Designing a minibinder against an alphaproteobacterial cyclase/dehydrase

This site on a cyclase/dehydrase from Alphaproteobacteria mixes oily side chains with positively charged arginines. Leucine and phenylalanine favor burial, while an arginine tip needs water or a polar partner, so a binder must cover the former without stranding the latter. Every effect on binding described here, like every structure, comes from computational prediction rather than an experiment.

The target sequence is: MFRYAVHRPLPFAVEDVFDLVADVERYPEFVPGWISARVVARSENAYGTDQTVRMRFLRQNFRTLTTLMPYEAIDVTASQPPFRRLTILWRFRRQENGSFVSLEFLCEMRSRTLQALLNRFGPEDVEAMISAFEHRAREILPRRA

The starting binder, a 63-residue minibinder, is: SKEERKKRIYAMLKEAVALMSDNGGKGVTEEKYDKAADWVVKNASEEDEALYIYLAMKKLIEQ

The two are predicted to dock like this:
Amino acid sequence: MFRYAVHRPLPFAVEDVFDLVADVERYPEFVPGWISARVVARSENAYGTDQTVRMRFLRQNFRTLTTLMPYEAIDVTASQPPFRRLTILWRFRRQENGSFVSLEFLCEMRSRTLQALLNRFGPEDVEAMISAFEHRAREILPRRA
Amino acid sequence: SKEERKKRIYAMLKEAVALMSDNGGKGVTEEKYDKAADWVVKNASEEDEALYIYLAMKKLIEQ
Repeated sequence: MFRYAVHRPLPFAVEDVFDLVADVERYPEFVPGWISARVVARSENAYGTDQTVRMRFLRQNFRTLTTLMPYEAIDVTASQPPFRRLTILWRFRRQENGSFVSLEFLCEMRSRTLQALLNRFGPEDVEAMISAFEHRAREILPRRA
Repeated sequence: SKEERKKRIYAMLKEAVALMSDNGGKGVTEEKYDKAADWVVKNASEEDEALYIYLAMKKLIEQ
């Protein structure tokens, strides 16, 4: 089991950061290692995503389920290969001058080898992921002041 | 033992190449896996093993 959590205070409205994270089809534009992403099977507060990711522990297509709790939480899950279980938990909290964003990444791979690579490189990759969102937000979102 | 460690690393390298290459490792010989496993055993501490397996895997995939 790999588990890693990161947190960022950001000078952007909760709603804007939430919408940035929820727009998964844009991830290939700015998230390192995201090659493609396509939303499938959409409903009001949930959607599936077919994506291709190339990271040091993962080079595969896979489908995730995303569940939205608007402006509070985004949960991403998968249980099909290459994962035994993938859970990505985004949490958003209002702050006086913006938002506080939390990302928790929990992942059990079906392959012991991929699990070992994930355990070694996962912290760096999760840090890079939230940093990519922070950088993108600074590029496209209005700051709170 | 060192021999048991090498057997495990050899198995991990074969699995990594199979899962992380476009062609499942077609063309990578048993001799190349053996030499790569030797390199990992010789150079990697227990803490660095995953890094060296990753590096060896990349070299095997790239040829």

On the target, the site comprises a strand-and-loop segment from Arg54 to Gln60 and a largely helical stretch from Ser111 to Phe121. The binder meets it with Met12, Glu15, Leu19 and Met20 from helix 1, Asp22 from the following loop, and Ala50, Leu51 and Tyr54 from helix 3. All substitutions are in the binder. Each variant is compared with the parent, the best design so far, which changes only when a variant improves on it.

The first variant combines Met20→Trp with Ser21→Asp and is predicted to be strongly deleterious. In the parent, Met20 lies against the target's Phe57, Leu58, Arg59 and Leu114, while Ser21 makes no lasting contact. The variant cannot be placed reliably on the target. A rigid indole may not fit where flexible methionine does, though the new aspartate could also contribute.

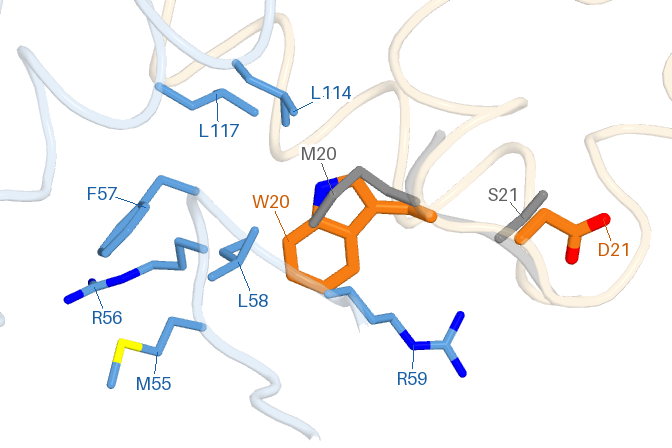
Met20→Trp and Ser21→Asp near the target's Phe57, Leu58, Arg59 and Leu114, with old side chains gray, new ones orange and target residues blue. Only one of the repeated predictions is pictured each time, with dashes for its possible hydrogen bonds; a bond that most other predictions lack is treated as absent in the text.

Leu51→Ile is expected to give a much weaker binder. Leu51 rests on the target's Phe121, and with isoleucine the binding arrangement becomes uncertain. The two are isomers, but isoleucine branches closer to the backbone, so shape may matter more here than hydrophobicity.

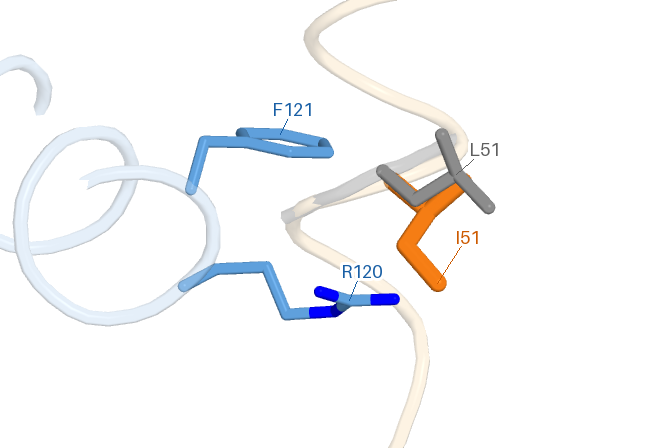
Leu51→Ile beside the target's Arg120 and Phe121.

Glu15→Asp is predicted to destabilize the complex severely. Glu15 hydrogen-bonds to the target's Ser111 and Thr113 and also leans against Thr113. No dependable model of the variant complex emerges. Aspartate keeps the charge but is a methylene shorter, which plausibly leaves those partners out of reach.

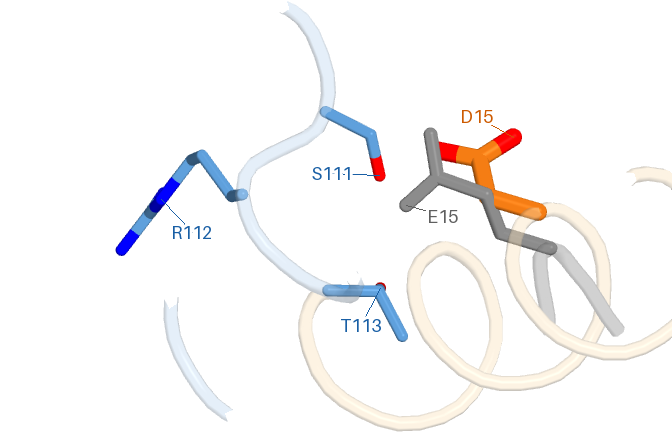
Glu15→Asp beside the target's Ser111, Arg112 and Thr113.

With Tyr54→Ala, the prediction is a weaker binder. The tyrosine touches the target's Arg56 and Phe121, bridging the two halves of the site, and without it the binder's placement is uncertain. An aromatic ring suits both an arginine and another ring, and a methyl group probably cannot fill the space.

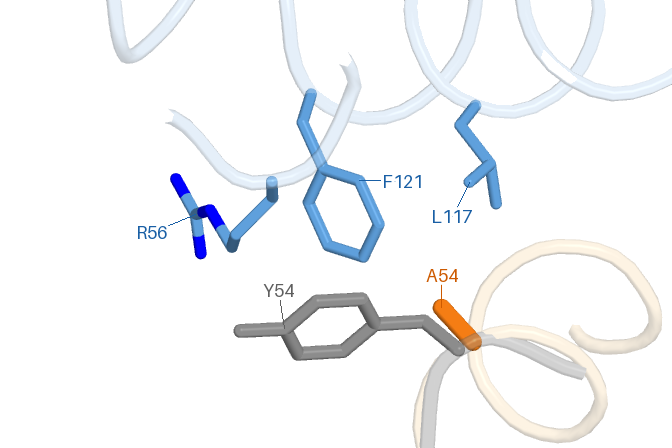
Tyr54→Ala, laid onto the parent's pose, with the target's Arg56, Leu117 and Phe121.

Leu19→Ala is predicted to be highly deleterious. Leu19 covers the target's Leu114, and the trimmed variant has no well-defined binding mode. Alanine may simply be too short to maintain that contact.

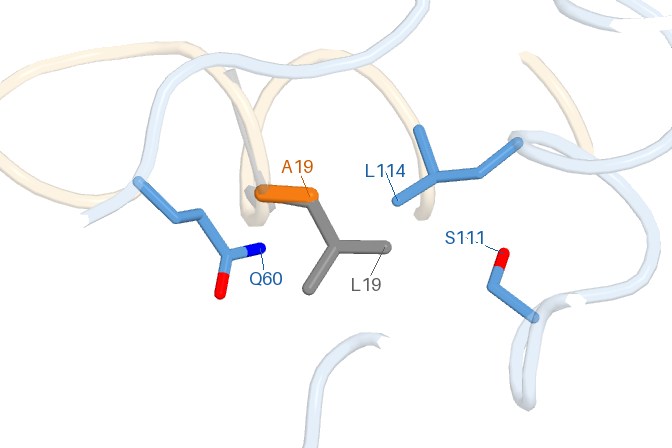
Leu19→Ala, laid onto the parent's pose, with the target's Gln60, Ser111 and Leu114.

Pairing Glu15→Asp with Ser21→Pro gives what is expected to be a far weaker binder. Its position on the target is unresolved, and the hydrogen bonds to Ser111 and Thr113 are again in doubt. Since Asp15 alone fares similarly, little can be learned about proline in the loop.

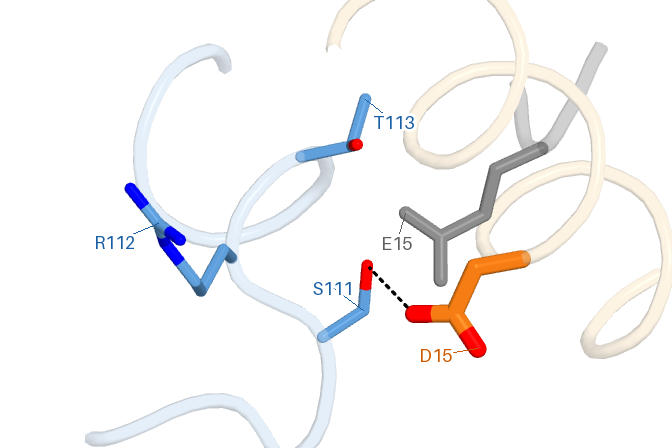
Glu15→Asp with the target's Ser111, Arg112 and Thr113.

Ala16→Val and Asp22→Asn together are predicted to destabilize the complex greatly. In the parent, Ala16 only grazes the target's Thr113, and Asp22 forms a salt bridge with the target's Arg59. The variant is not modelled with confidence. Asparagine removes the bridging charge and valine adds bulk to helix 1, so either could be responsible.

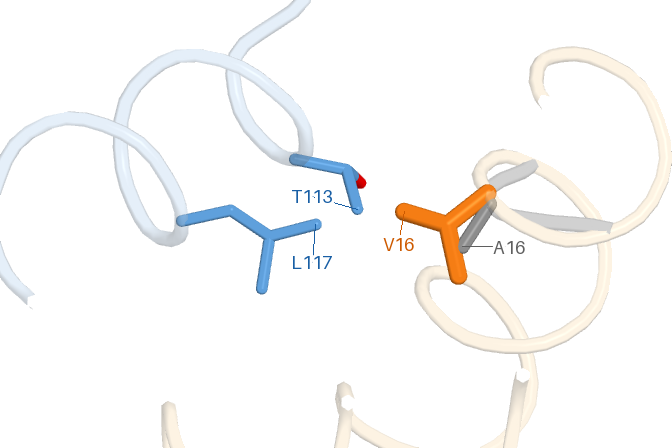
Ala16→Val, laid onto the parent's pose, near the target's Thr113 and Leu117.

For Met12→Tyr with Tyr54→Phe, the predicted effect is strongly deleterious. Met12 sits against the target's Thr113 and Tyr54 against Arg56 and Phe121, but the variant yields no trustworthy arrangement. The cause could be the bulkier ring at 12, the missing hydroxyl at 54, or both.

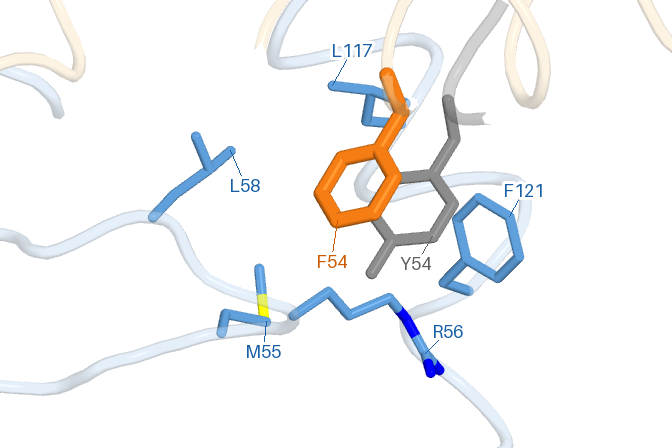
Tyr54→Phe near the target's Arg56, Leu117 and Phe121.

The variant carrying Ala50→Ser and Tyr54→Trp is expected to bind much more weakly. Ala50 contacts the target's Arg120 in the parent, whereas the variant's interface is undefined. Serine adds polarity and favors helices less than alanine, while tryptophan may crowd the space between the target's Arg56 and Phe121. Their effects cannot be separated.

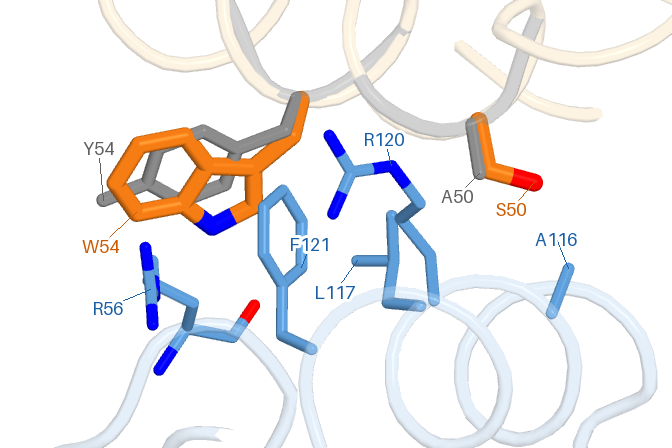
Tyr54→Trp and Ala50→Ser, laid onto the parent's pose, with the target's Arg56, Arg120 and Phe121.

Met20→Gln with Ala50→Val is predicted to be roughly neutral. Gln20 loses the target's Phe57, keeps Leu58, Arg59 and Leu114, and hydrogen-bonds to the Arg59 backbone. Val50 reaches the target's Ala116 and Leu117 as well as Arg120. Elsewhere, the backbone of Leu19 gains a hydrogen bond to the target's Gln60, and Asp22 switches its salt bridge from Arg59 to Arg54. Gains and losses may cancel, and the parent is retained.

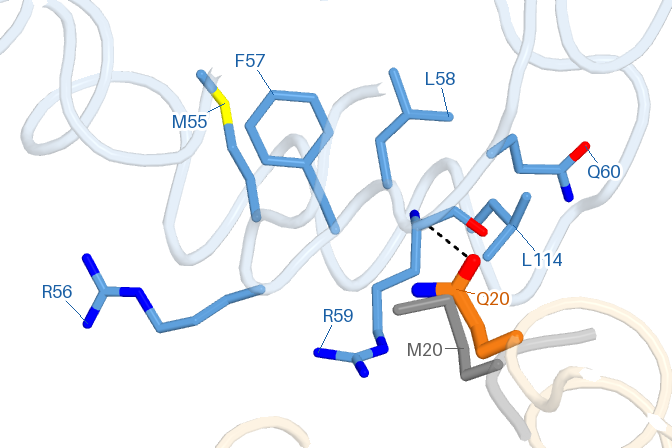
Met20→Gln among the target's Phe57, Leu58, Arg59, Gln60 and Leu114.

On its own, Asp22→Gln is predicted to be severely deleterious. The parent's salt bridge to the target's Arg59 is impossible for a neutral amide, and the variant finds no convincing placement. Glutamine is also longer, but the similar result for the variant containing Asn22 points toward the lost charge.

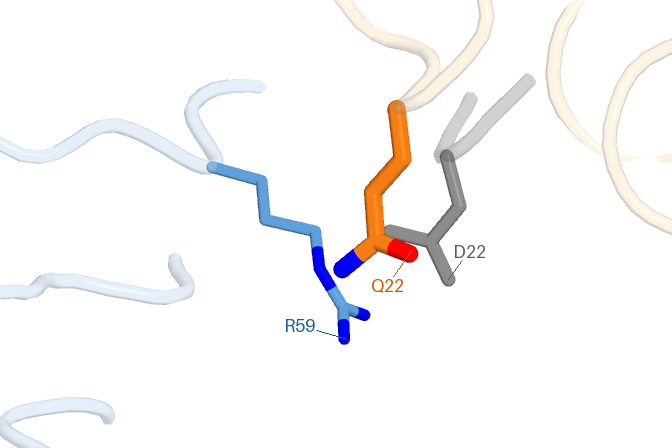
Asp22→Gln beside the target's Arg59.

Met20→Leu is expected to make a stronger binder. Leucine sits against the target's Leu58 and Leu114, while methionine's contacts with Phe57 and Arg59 are absent from this model. The contacts alone do not explain the gain, though a compact, less flexible side chain may settle between the target's leucines at a lower entropic cost. This variant becomes the parent.

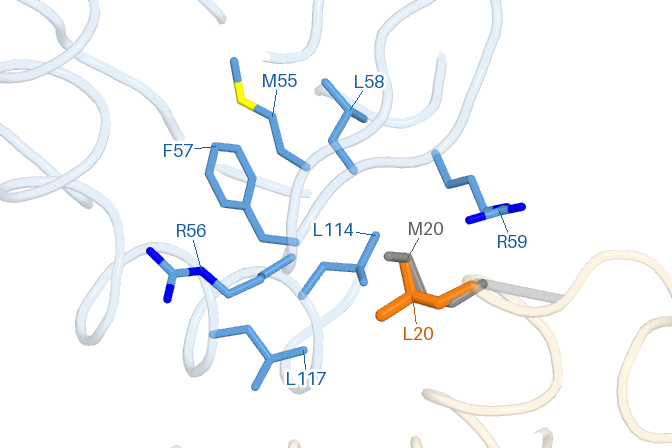
Met20→Leu among the target's Phe57, Leu58, Arg59 and Leu114.

Glu15→Asn combined with Ala50→Leu is predicted to destabilize the complex heavily. In the current parent, Glu15 hydrogen-bonds to the target's Ser111 and Thr113, including the Thr113 backbone, and Ala50 touches Arg120. The variant's binding mode is unclear. Asparagine is short like aspartate and also uncharged, so it may account for the loss, leaving the effect of Leu50 unknown.

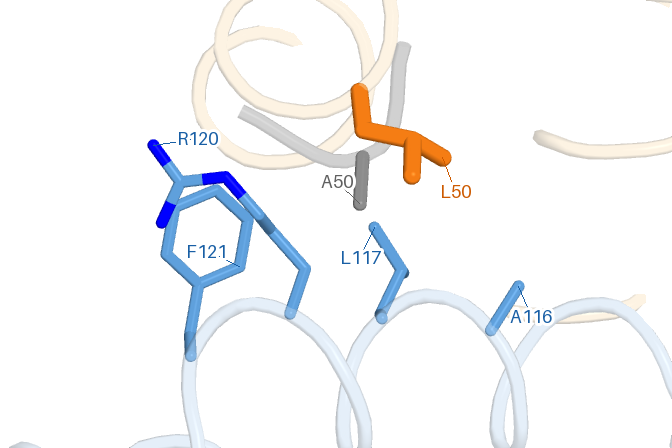
Ala50→Leu near the target's Ala116, Leu117, Arg120 and Phe121.

Leu19→Lys with Leu20→Met is expected to produce a far weaker binder. Both parent leucines contact the target's Leu114, with Leu20 also meeting Leu58, and the variant cannot be positioned reliably. Restoring methionine undoes an earlier gain, and lysine probably adds a penalty by bringing positive charge to an arginine-rich surface.

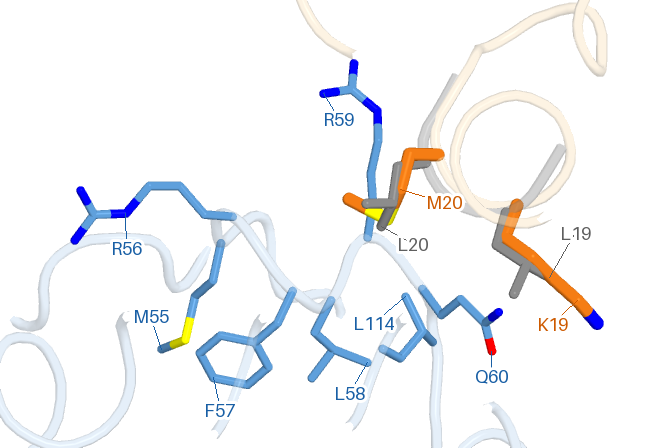
Leu20→Met and Leu19→Lys, laid onto the parent's pose, with the target's Leu58, Arg59, Gln60 and Leu114.

Leu19→Asn with Ala50→Ile is predicted to be beneficial. Asn19 preserves the contact with the target's Leu114, so this position can evidently hold a polar residue. Ile50 extends from the target's Arg120 onto Ala116 and Leu117, and Tyr54 now reaches Leu117 too. Fuller coverage of that nonpolar helix surface is a plausible explanation, although neither substitution is tested alone. Both pass into the new parent.

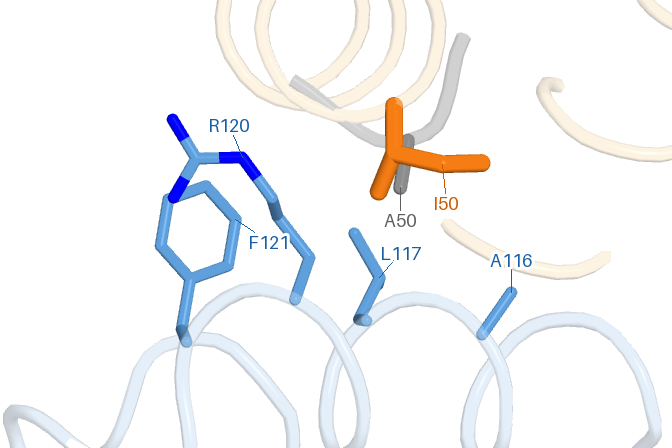
Ala50→Ile against the target's Ala116, Leu117, Arg120 and Phe121.

Together, Leu51→Asp and Leu55→Lys are predicted to stabilize the complex. Position 51 trades its contact with the target's Phe121 for a salt bridge to Arg120, while position 55 has no persistent target contact before or after. Charge pairing is the visible gain, but an indirect contribution from Lys55 cannot be excluded. The parent now takes on both substitutions.

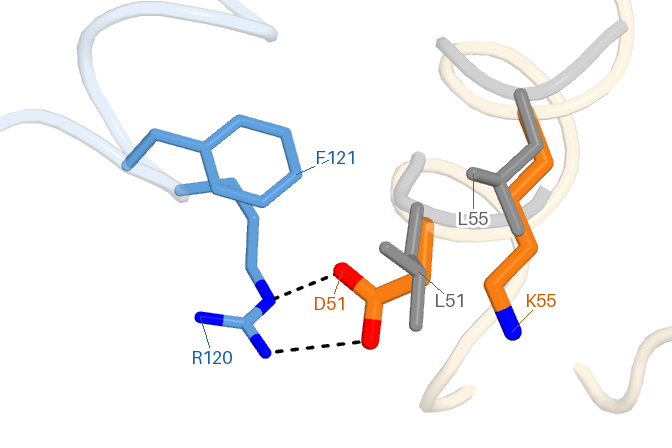
Leu51→Asp and Leu55→Lys, shown with the target's Arg120 and Phe121.

Asp51→Ile with Tyr54→Arg is expected to yield a weaker binder. Ile51 touches the target's Arg120 but cannot form the salt bridge. Arg54 of the binder keeps tyrosine's contacts with the target's Arg56, Leu117 and Phe121, yet puts its positive charge close to Arg56. Lost attraction and added repulsion probably outweigh a new contact between Glu15 and the target's Ser111.

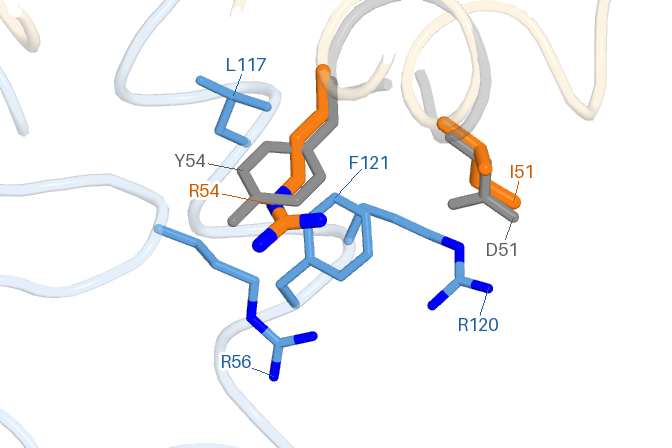
Tyr54→Arg and Asp51→Ile with the target's Arg56, Leu117, Arg120 and Phe121.

The prediction for Leu20→Trp with Asp51→Glu is strongly deleterious. In the current parent, Leu20 contacts the target's Phe57, Leu58 and Leu114, and its backbone hydrogen-bonds to Arg59. Trp20 retains only Leu58. Glu51 keeps the salt bridge to the target's Arg120 and lies against that residue, so the tryptophan is the likelier cause.

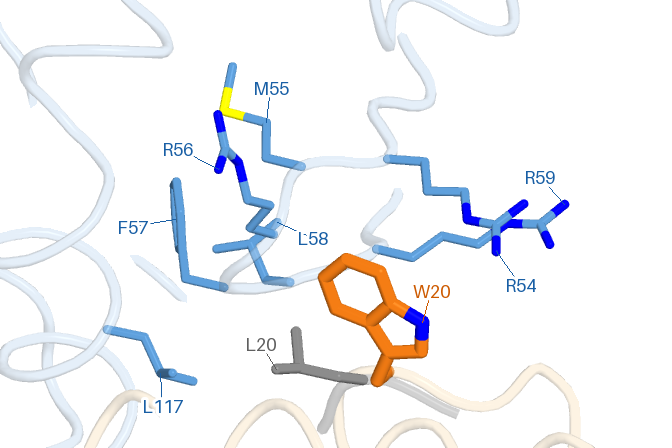
Leu20→Trp near the target's Arg56, Phe57, Leu58 and Arg59.

Leu20→Phe is predicted to destabilize the complex greatly. Phenylalanine keeps all of leucine's contacts, including the backbone hydrogen bond, and adds packing against the target's Arg56, Arg59 and Leu117. These contacts do not explain the loss. The ring may be too bulky to fit comfortably, since touching more residues need not mean fitting better.

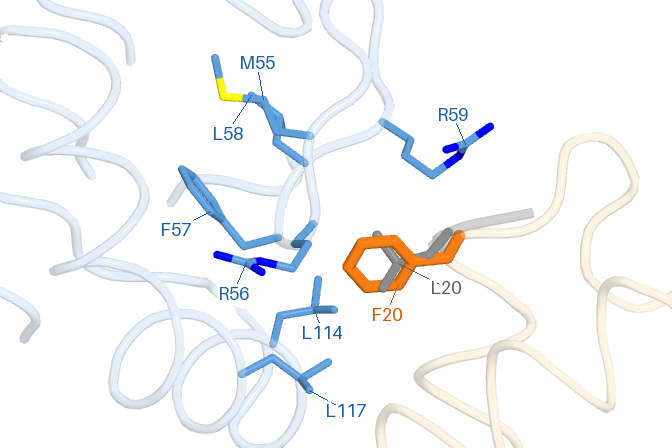
Leu20→Phe among the target's Arg56, Phe57, Leu58, Arg59, Leu114 and Leu117.

The best design overall carries Leu19→Asn, Met20→Leu, Ala50→Ile, Leu51→Asp and Leu55→Lys. It is expected to be a much stronger binder than the starting design, and its interface is modelled with confidence.

Its sequence is: SKEERKKRIYAMLKEAVANLSDNGGKGVTEEKYDKAADWVVKNASEEDEIDYIYKAMKKLIEQ

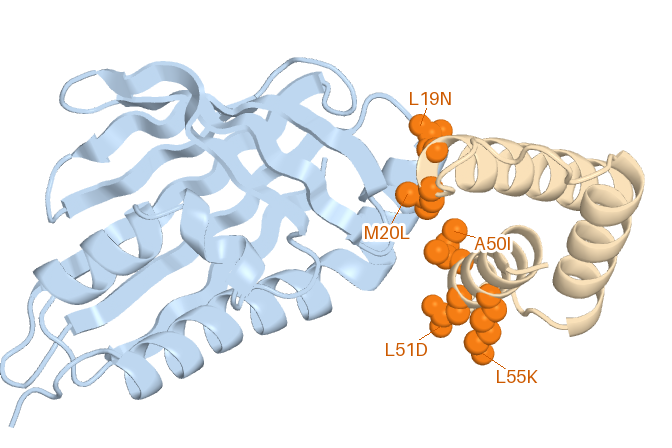
The final complex, with the target pale blue, the binder pale orange and side chains that differ from the start as orange spheres.

For this target, the predictions favor moderately sized nonpolar side chains flanked by acidic ones. Binder position 20 does best with leucine against the target's Phe57, Leu58 and Leu114. Isoleucine at 50 covers Ala116, Leu117 and Arg120, and tyrosine at 54 spans Arg56, Leu117 and Phe121. Position 19 appears to need enough side chain to reach Leu114, as leucine and asparagine do, while Met12 remains against Thr113. Among the acidic residues, Glu15 has the length to hydrogen-bond to the target's Ser111 and Thr113, Asp22 pairs with the target's Arg54 and Arg59, and Asp51 pairs with Arg120. The support for Asn19, Ile50 and Asp51 comes only from paired substitutions.

The predictions disfavor aromatic rings at binder position 20, a shorter side chain at 15, a neutral amide at 22, isoleucine at 51 and alanine at 19 or 54. More tentatively, they also argue against positive charge at 19 or 54, on a face that must meet the target's arginines.